# Mutating an antibody against Aste57867_9504

Our target is the Aste57867_9504 protein from Saprolegniaceae: MIDIEQAATVSILYDALLHKKSLYCHSKMIEESKKLMACKKDIEECRERIEEIEEQLYDIHVECLDKAPDTYESNAEVKTLLAEKEEEESLLTQMNKVLECRKNSMRMFLKHKAVLDTSRKSLKNRQRRIVEKAFRTGLLVCQS

We start from this antibody Fv, numbered sequentially along each chain: VH: QVQLQESGPGLVKPSQTLSLTCSFSGFSLPSSEIGIGWIRQPSGKGLEWLAYIRYYDKKRYNPSLKSRLTISKDTSKNQVSLKITSVTAADTAVYFCARVRTRRFDYWGQGTLVTVSS VL: DIQMTQSTSSLSASVGDRVTITCRASQRIGDRLAWYQQKPGKAVKLLIYYAKLLKSGVPSRFSGSGSGTDYTLTISSLQQEDFATYFCQQSYSRSLTFGQGTKLEIK

The predicted pose of the binder on its target:
């Protein structure tokens, strides 16, 4: 009787701990998901800026086809646009690294939550078996 | 010579739809990076971007106004139109059209005043 | 949306003065910032883009500086034709936003 009550109490307290940890993982997954979406939006903005620069460079290149050789390469606006493109490409590389870090963080919390939730199911099955055994034992005692 | 000119109704009653037209000239066509945008300025206040459309039908809207805005173009007429539905006194402003390149407005029209009044 | 703040709404100065106008973004915009000049009855003019680059035909007395969230427009020797309202605009996001403007007036 005392062993069964102590075992049931420990199981309830441990389940509460596992539940708290699972809720923490869930809240972190939500947080990381929001940051991941913001990062994807920033990457999309950066890619669009690069596309806009490339389109302008192409238009200048076409304008220079009827001109002397090296007219495109010596054009001051082209030099400026290439510098802007280099800055955007550097930013894009940095943001893609951040994106991968966010994806890895999400995967880690997902795995941790799955382990916690599995442990809680196993613990609930053990709690059910303890209560069922106590009921059969207590019923026999009451009949006796 | 890059030139833009706005045309609009001058006076619009509340709850009606405001229609604006931008006529432009002096652009190399076709140009894939060129767009036309709309910016407004209430009297004595700052500039508020409304929308832009790029030559190949890429459209962007100010998110706070998106449900009320429609931008379209007519390439045969070199015109871009903006419609704003369900206008109120808060929509009273000078409306500008401007050429958009790489998210910057390099040439602007003179602006047209639109007053929303009963 | 990225909020652009010009903390000074009005500035008084004399011809020949060095004038500095400030602009702050609500987040880092990586030098994706433009400056515009507006005079009554005239078309708005783009002065500076990418924080520091002068548009063709803009006098060299105009310059831009700053990084991250804090940017400035400087007029090194103010001329009579420079009395106007100046706006900053971020070009980082496709949801474009402007500062409130700084009016530059004759002292």
């Amino acid at each position: 009787m005392i062993d069964i009550e102590q075992a049931a109490t420990v199981s309830i307290l441990y389940d509460a701990l596992l539940h708290k940890k699972s809720l923490y993982c869930h809240s972190k997954m939500i947080e990381e998901s929001k940051k991941l979406m913001a990062c994807k939006k920033d990457i999309e903005e950066c890619r669009e800026r690069i596309e806009e620069i490339e389109e302008q460079l192409y238009d200048i290149h076409v304008e220079c086809l009827d001109k002397a050789p090296d007219t495109y390469e010596s054009n001051a606006e082209v030099k400026t646009l290439l510098a802007e493109k280099e800055e955007e490409e550097s930013l894009l590389t940095q943001m893609n690294k951040v994106l991968e870090c966010r994806k890895n963080s999400m995967r880690m919390f997902l795995k941790h939550k799955a382990v916690l939730d599995t442990s809680r199911k196993s613990l609930k099955n053990r709690q059910r078996r303890i209560v069922e055994k106590a009921f059969r034992t207590g019923l026999l005692v009451c009949q006796s | 010579q890059v030139q833009l000119q706005e045309s609009g109704p001058g006076l619009v009653k509340p709850s009606q739809t405001l229609s604006l037209t931008c006529s432009f000239s002096g652009f190399s066509l076709p140009s894939s990076e060129i767009g036309i945008g709309w910016i407004r300025q209430p009297s004595g206040k700052g500039l508020e971007w409304l929308a832009y459309i790029r030559y190949y039908d890429k459209k962007r809207y100010n998110p706070s106004l998106k449900s009320r805005l429609t931008i379209s173009k007519d390439t045969s007429k070199n015109q871009v139109s903006l419609k704003i539905t369900s206008v109120t006194a808060a929509d009273t402003a000078v409306y500008f059209c401007a050429r958009v390149r790489t998210r910057r407005f390099d040439y602007w029209g003179q602006g047209t005043l639109v007053t929303v009044s009963s | 949306d990225i909020q652009m703040t010009q903390s000074t709404s009005s500035l008084s100065a004399s011809v020949g003065d060095r004038v500095t106008i400030t602009c702050r973004a609500s987040q880092r915009i990586g030098d994706r910032l433009a400056w515009y000049q507006q005079k009554p009855g005239k078309a708005v003019k783009l002065l500076i883009y990418y924080a520091k680059l002068l548009k063709s035909g803009v006098p060299s007395r105009f310059s831009g500086s700053g990084s991250g969230t804090d940017y400035t427009l400087t007029i090194s020797s103010l001329q009579q034709e420079d009395f106007a309202t100046y706006f900053c605009q971020q070009s980082y996001s496709r949801s474009l936003t402007f500062g409130q403007g700084t009016k530059l007036e004759i002292k």

Every structure and binding effect here comes from computation, with nothing measured.

## Heavy Ser32Arg, Arg54Asn and Arg60Asn; light Arg94His

We begin with arginine in place of heavy Ser32, asparagine in place of heavy Arg54 and Arg60, and histidine in place of light Arg94. This variant comes out far behind the starting design in the prediction. The serine rested against target Glu55, and the replaced arginines formed salt bridges along the target's helical Glu44–Glu55 stretch. Losing those pairings probably hurts, but no single mutation can be blamed.

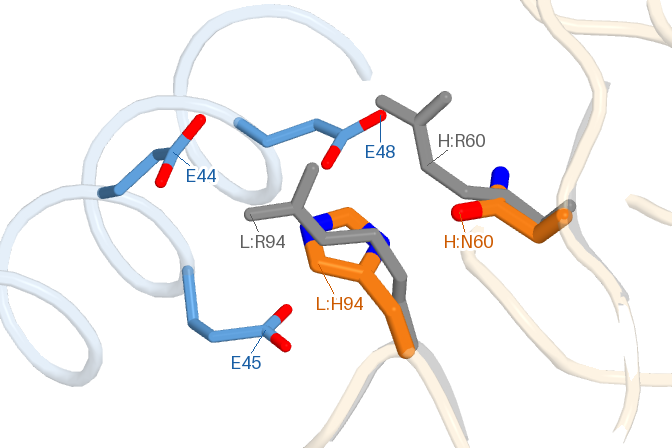
Light Arg94His and heavy Arg60Asn, old side chains gray and new orange, with target Glu44, Glu45 and Glu48 in blue. Throughout, dashed lines are the polar contacts of just the one model drawn; the text follows the consensus of the predictions, so the two can differ.

## Heavy Glu33Arg

Arginine in place of heavy Glu33 underperforms badly in silico. This CDR-H1 glutamate lay against target Gln56. Positive charge might seem suited to an acidic surface, but the variant cannot be placed reliably, and the contacts leave the loss unexplained.

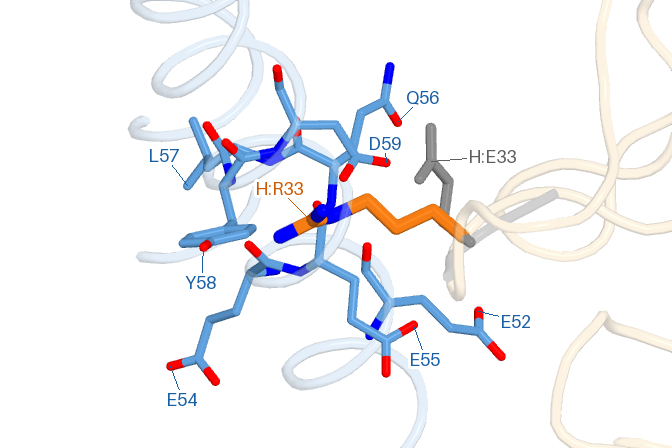
Heavy Glu33Arg with target Glu55, Gln56 and Asp59.

## Heavy Arg104Tyr

With tyrosine in place of heavy Arg104, the design falls far behind in the prediction. That CDR-H3 arginine paired with target Glu84, and a neutral ring cannot supply the salt bridge, which may matter in this setting.

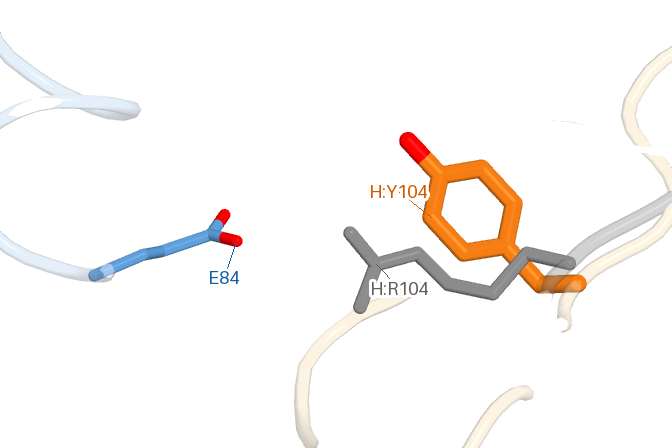
Heavy Arg104Tyr with target Glu84.

## Heavy Ser32Thr

Threonine in place of heavy Ser32 underperforms in silico. The CDR-H1 serine sat against target Glu55. Perhaps an extra methyl group fits poorly there, though we have no dependable structure to check.

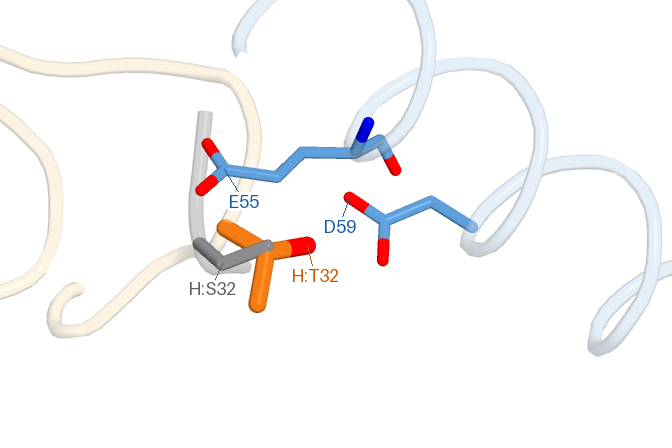
Heavy Ser32Thr with target Glu55 and Asp59.

## Heavy Arg103Lys

Now take lysine in place of heavy Arg103, which comes out far behind in the prediction. From CDR-H3, arginine formed salt bridges with target Glu45, Glu48 and Glu52 and hydrogen-bonded to the Glu45 backbone. Lysine keeps the charge, so the network seems to need arginine's broad guanidinium group.

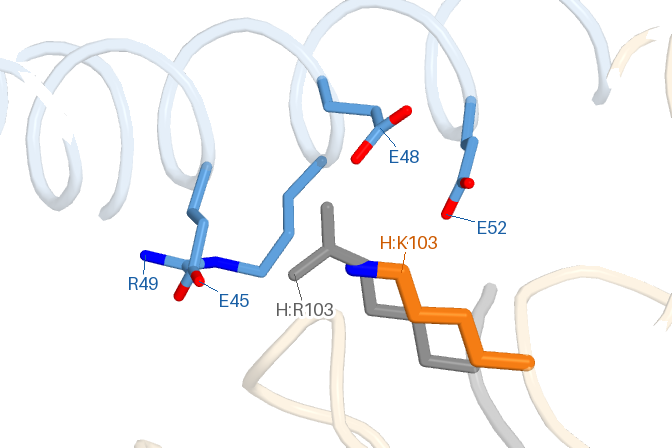
Heavy Arg103Lys with target Glu45, Glu48, Arg49 and Glu52.

## Heavy Arg54Tyr

The variant with tyrosine in place of heavy Arg54 underperforms in silico. In CDR-H2, arginine bridged target Glu52 and Glu55, an arrangement tyrosine probably cannot reproduce. The starting design remains the running best.

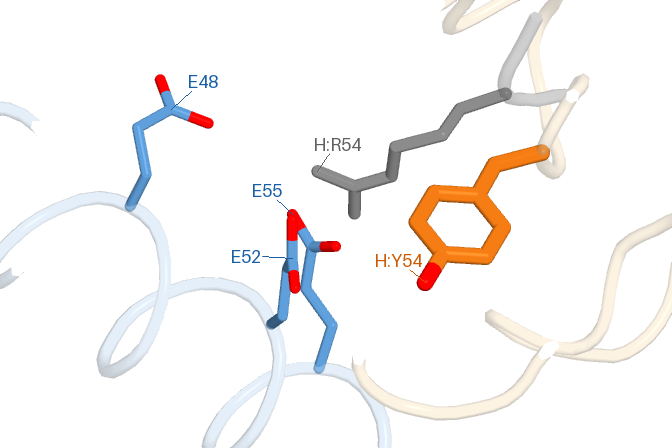
Heavy Arg54Tyr with target Glu48, Glu52 and Glu55.

## Heavy Tyr55Arg

Next door, arginine in place of heavy Tyr55 comes out ahead in the prediction. Tyrosine had no lasting contact, whereas arginine lies along target Glu55 and Tyr58 and forms a salt bridge with Asp59. Heavy Arg54 also gains target Glu48, and heavy Ser28 hydrogen-bonds to target Glu63. Giving an idle position an acidic partner plausibly explains the gain, and this becomes the running best.

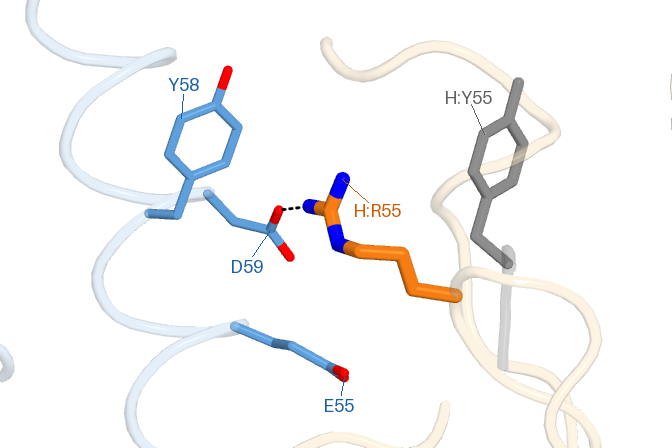
Heavy Tyr55Arg with target Glu55, Tyr58 and Asp59.

## Heavy Glu33Arg, alongside Arg55

On this background, arginine in place of heavy Glu33 underperforms by a wide margin in silico. The glutamate now sits near the like charge of target Asp59, so reversing it looks helpful. The contacts do not account for the result.

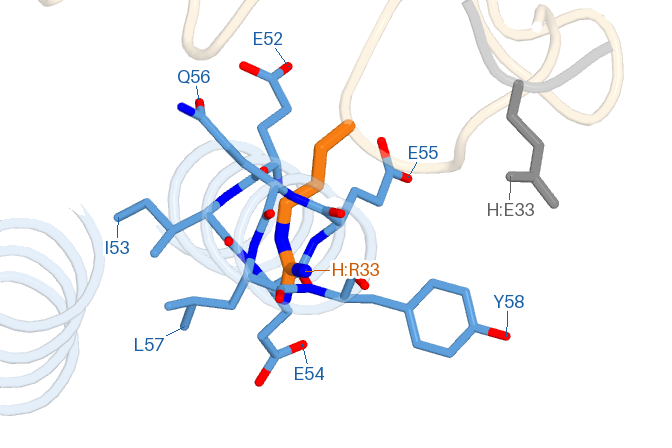
Heavy Glu33Arg with target Glu55, Gln56 and Tyr58.

## Heavy Arg54Lys

Lysine in place of heavy Arg54 lands far behind the running best in the prediction. Here arginine reaches target Glu48, Glu51, Glu52 and Glu55. Since both tyrosine and lysine lose ground, arginine's reach and hydrogen-bonding geometry likely matter beyond its charge.

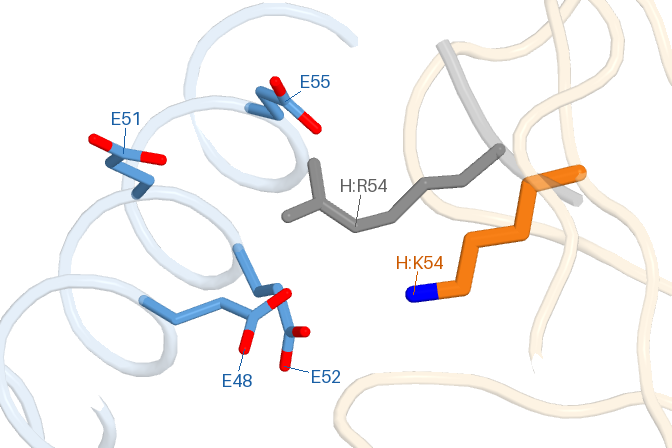
Heavy Arg54Lys with target Glu48, Glu51, Glu52 and Glu55.

## Heavy Pro30Ser, Arg55Tyr and Tyr56Asn; light Lys55Gln

This variant has serine in place of heavy Pro30, tyrosine in place of heavy Arg55, asparagine in place of heavy Tyr56 and glutamine in place of light Lys55. It underperforms heavily in silico. Giving up the salt bridge to target Asp59 is a plausible cause. The other replaced residues touched the target little or not at all, but their effects cannot be separated.

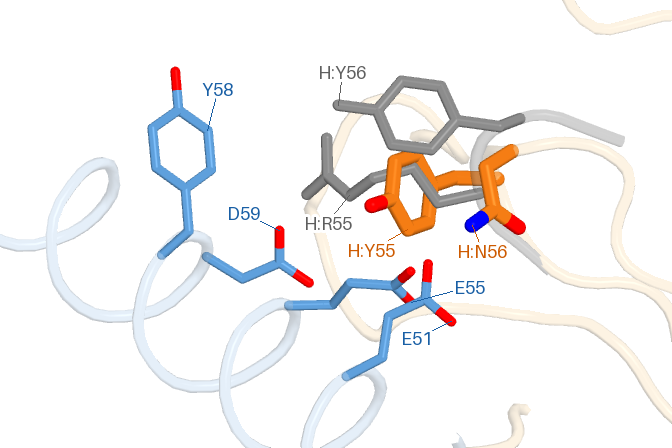
Heavy Arg55Tyr and Tyr56Asn with target Glu51, Glu55, Tyr58 and Asp59.

## Heavy Gly35Arg

Arginine in place of heavy Gly35 comes out about level in the prediction. Where the CDR-H1 glycine had no stable partner, arginine reaches target Asp59, Gln56 and the Glu55 backbone. Hydrogen bonds to target Glu63 and Glu87 disappear elsewhere, perhaps cancelling the benefit, and the mutation is not kept.

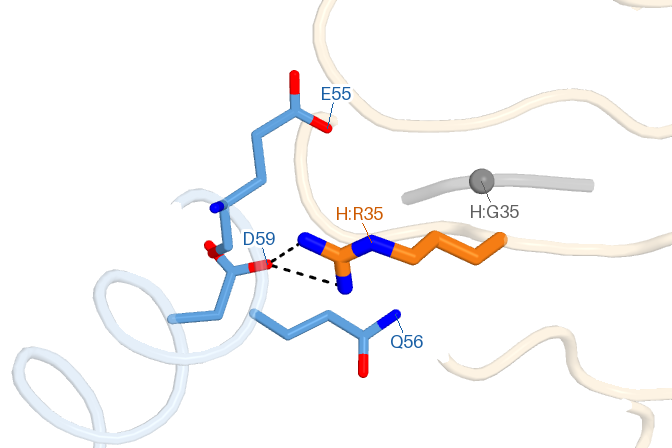
Heavy Gly35Arg with target Glu55, Gln56 and Asp59.

## Heavy Glu33Arg, Arg60Asn and Arg104Tyr; light Asp31Ile

Consider arginine in place of heavy Glu33, asparagine in place of heavy Arg60, tyrosine in place of heavy Arg104 and isoleucine in place of light Asp31. Together they outperform the running best in silico, and all are carried forward.

The antibody shifts on the target. Heavy Arg33 turns a like-charge encounter with target Asp59 into a salt bridge, and light Ile31, at a previously unengaged position, rests against target Glu84. Heavy Asn60 gives up the bridge to target Glu48, while heavy Tyr104 loses target Glu84 and only grazes Gln56.

Notice that the mutations at heavy 33 and 104 each did badly alone. The shifted arrangement may accommodate them, but the credit belongs to the combination.

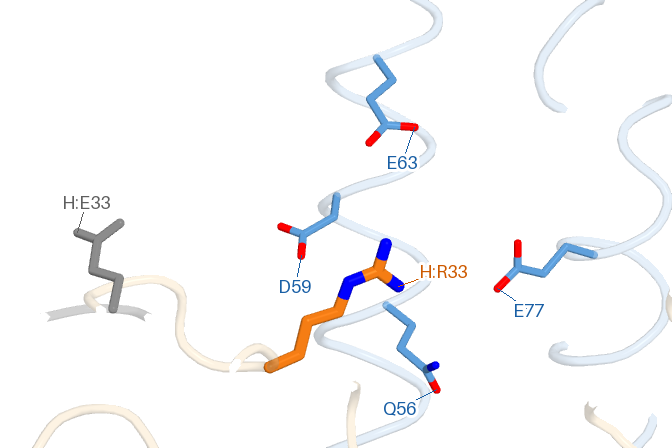
Heavy Glu33Arg with target Gln56, Asp59, Glu63 and Glu77.

## Heavy Arg103Glu; light Tyr49Trp, Tyr50Arg and Ser93Thr

Here we have glutamate in place of heavy Arg103 and, on the light chain, tryptophan in place of Tyr49, arginine in place of Tyr50 and threonine in place of Ser93. The prediction puts this variant far behind. Heavy Arg103 paired with target Glu48 and Glu52, which would likely repel glutamate. The light tyrosines hydrogen-bonded to target Glu77 and Gln56, so replacing them may also cost, while the serine only brushed target Glu45.

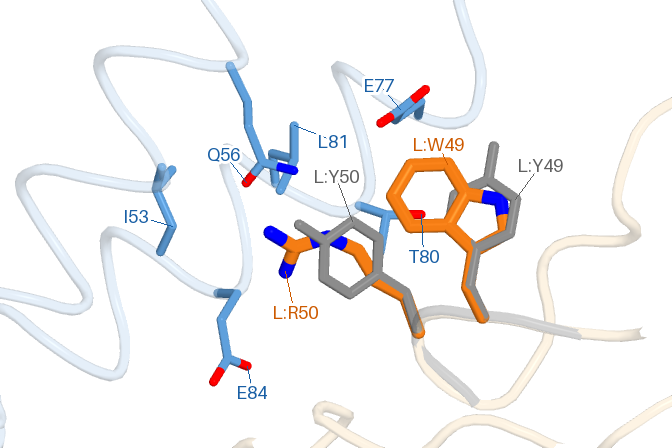
Light Tyr50Arg and Tyr49Trp with target Gln56, Glu77, Thr80 and Leu81.

## Heavy Gly35Arg, alongside Arg33

We return to arginine in place of heavy Gly35, and it outperforms the running best in silico. Unlike the unengaged glycine, it forms salt bridges with target Glu55 and Asp59 and a hydrogen bond with Gln56. The antibody shifts again, bringing heavy Leu29 against target Asp59, Val62 and Glu63, while light Arg28 loses target Glu87. The same mutation made little difference earlier, so its value appears to depend on its surroundings. We keep it.

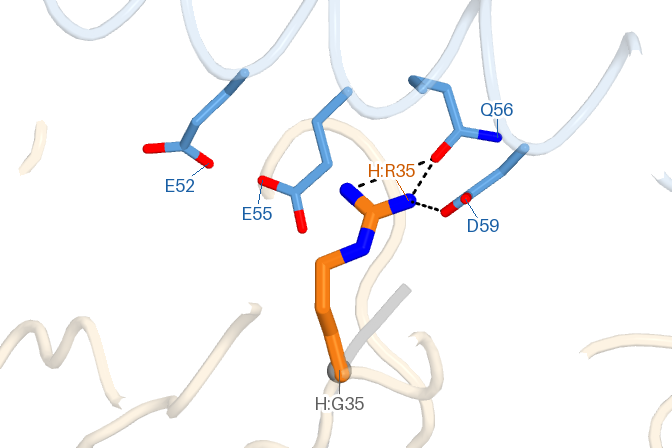
Heavy Gly35Arg with target Glu52, Glu55, Gln56 and Asp59.

## Heavy Tyr52Lys

Lysine in place of heavy Tyr52 leaves the prediction about unchanged. This CDR-H2 position trades packing and a hydrogen bond with target Glu52 for a salt bridge to the same residue, apparently an even exchange. Tyrosine stays.

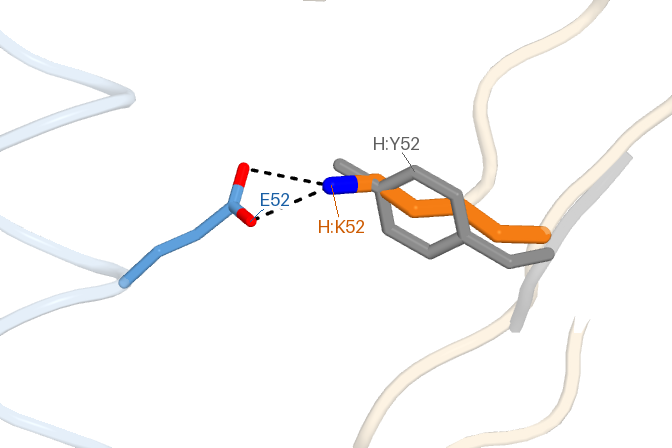
Heavy Tyr52Lys with target Glu52.

## Light Tyr49His

With histidine in place of light Tyr49, the variant performs about the same in silico. Either ring at this framework position leans on target Glu77, which may explain the tie. The running best stands.

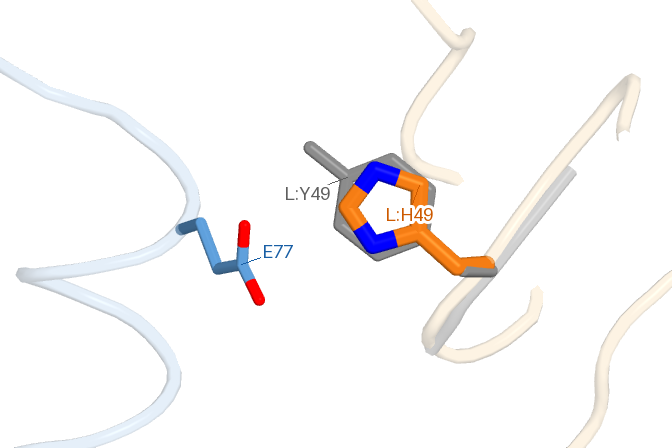
Light Tyr49His with target Glu77.

## Heavy Lys58Arg

Arginine in place of heavy Lys58 draws roughly level in the prediction and is not kept. Both side chains reach from CDR-H2 to pair with target Glu51, suggesting that either positive group serves.

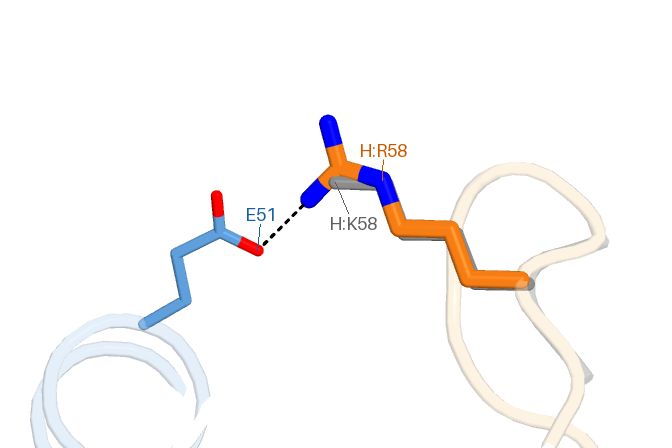
Heavy Lys58Arg with target Glu51.

## The mutations carried forward

The overall best carries heavy Arg33, Arg35, Arg55, Asn60 and Tyr104, with light Ile31. It comes out far ahead of the start in the prediction, with moderate confidence in its modelled interface.

Here is its sequence: VH: QVQLQESGPGLVKPSQTLSLTCSFSGFSLPSSRIRIGWIRQPSGKGLEWLAYIRRYDKKNYNPSLKSRLTISKDTSKNQVSLKITSVTAADTAVYFCARVRTRYFDYWGQGTLVTVSS VL: DIQMTQSTSSLSASVGDRVTITCRASQRIGIRLAWYQQKPGKAVKLLIYYAKLLKSGVPSRFSGSGSGTDYTLTISSLQQEDFATYFCQQSYSRSLTFGQGTKLEIK

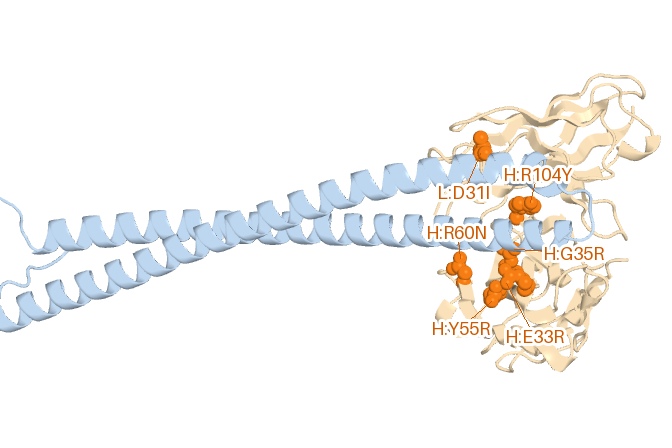
The whole final complex, target pale blue and binder pale orange, with side chains that differ from the start as orange spheres.

So what does this target want? The predictions favor positive side chains placed precisely along its acidic helices. Heavy Arg54 and Arg103, with light Arg94, cover the target's glutamates from Glu48 to Glu55. Heavy Arg33 and Arg35 meet target Asp59, heavy Arg99 and Arg101 meet target Glu63, and light Arg32 meets target Glu84. Arginine is also favored at heavy 55, although it ends up with only a backbone hydrogen bond to target Glu55.

Around these charges, heavy Leu29 supplies nonpolar packing, and light Tyr49 and Tyr50 lay rings against the target's Glu77 helix. The predictions tolerate histidine at light 49, lysine at heavy 52 and arginine at heavy 58.

They disfavor lysine at heavy 54 or 103, tyrosine at heavy 54 and threonine at heavy 32. Nor does added positive charge always help: arginine at heavy 33 or 35 is favored only in the company of other mutations.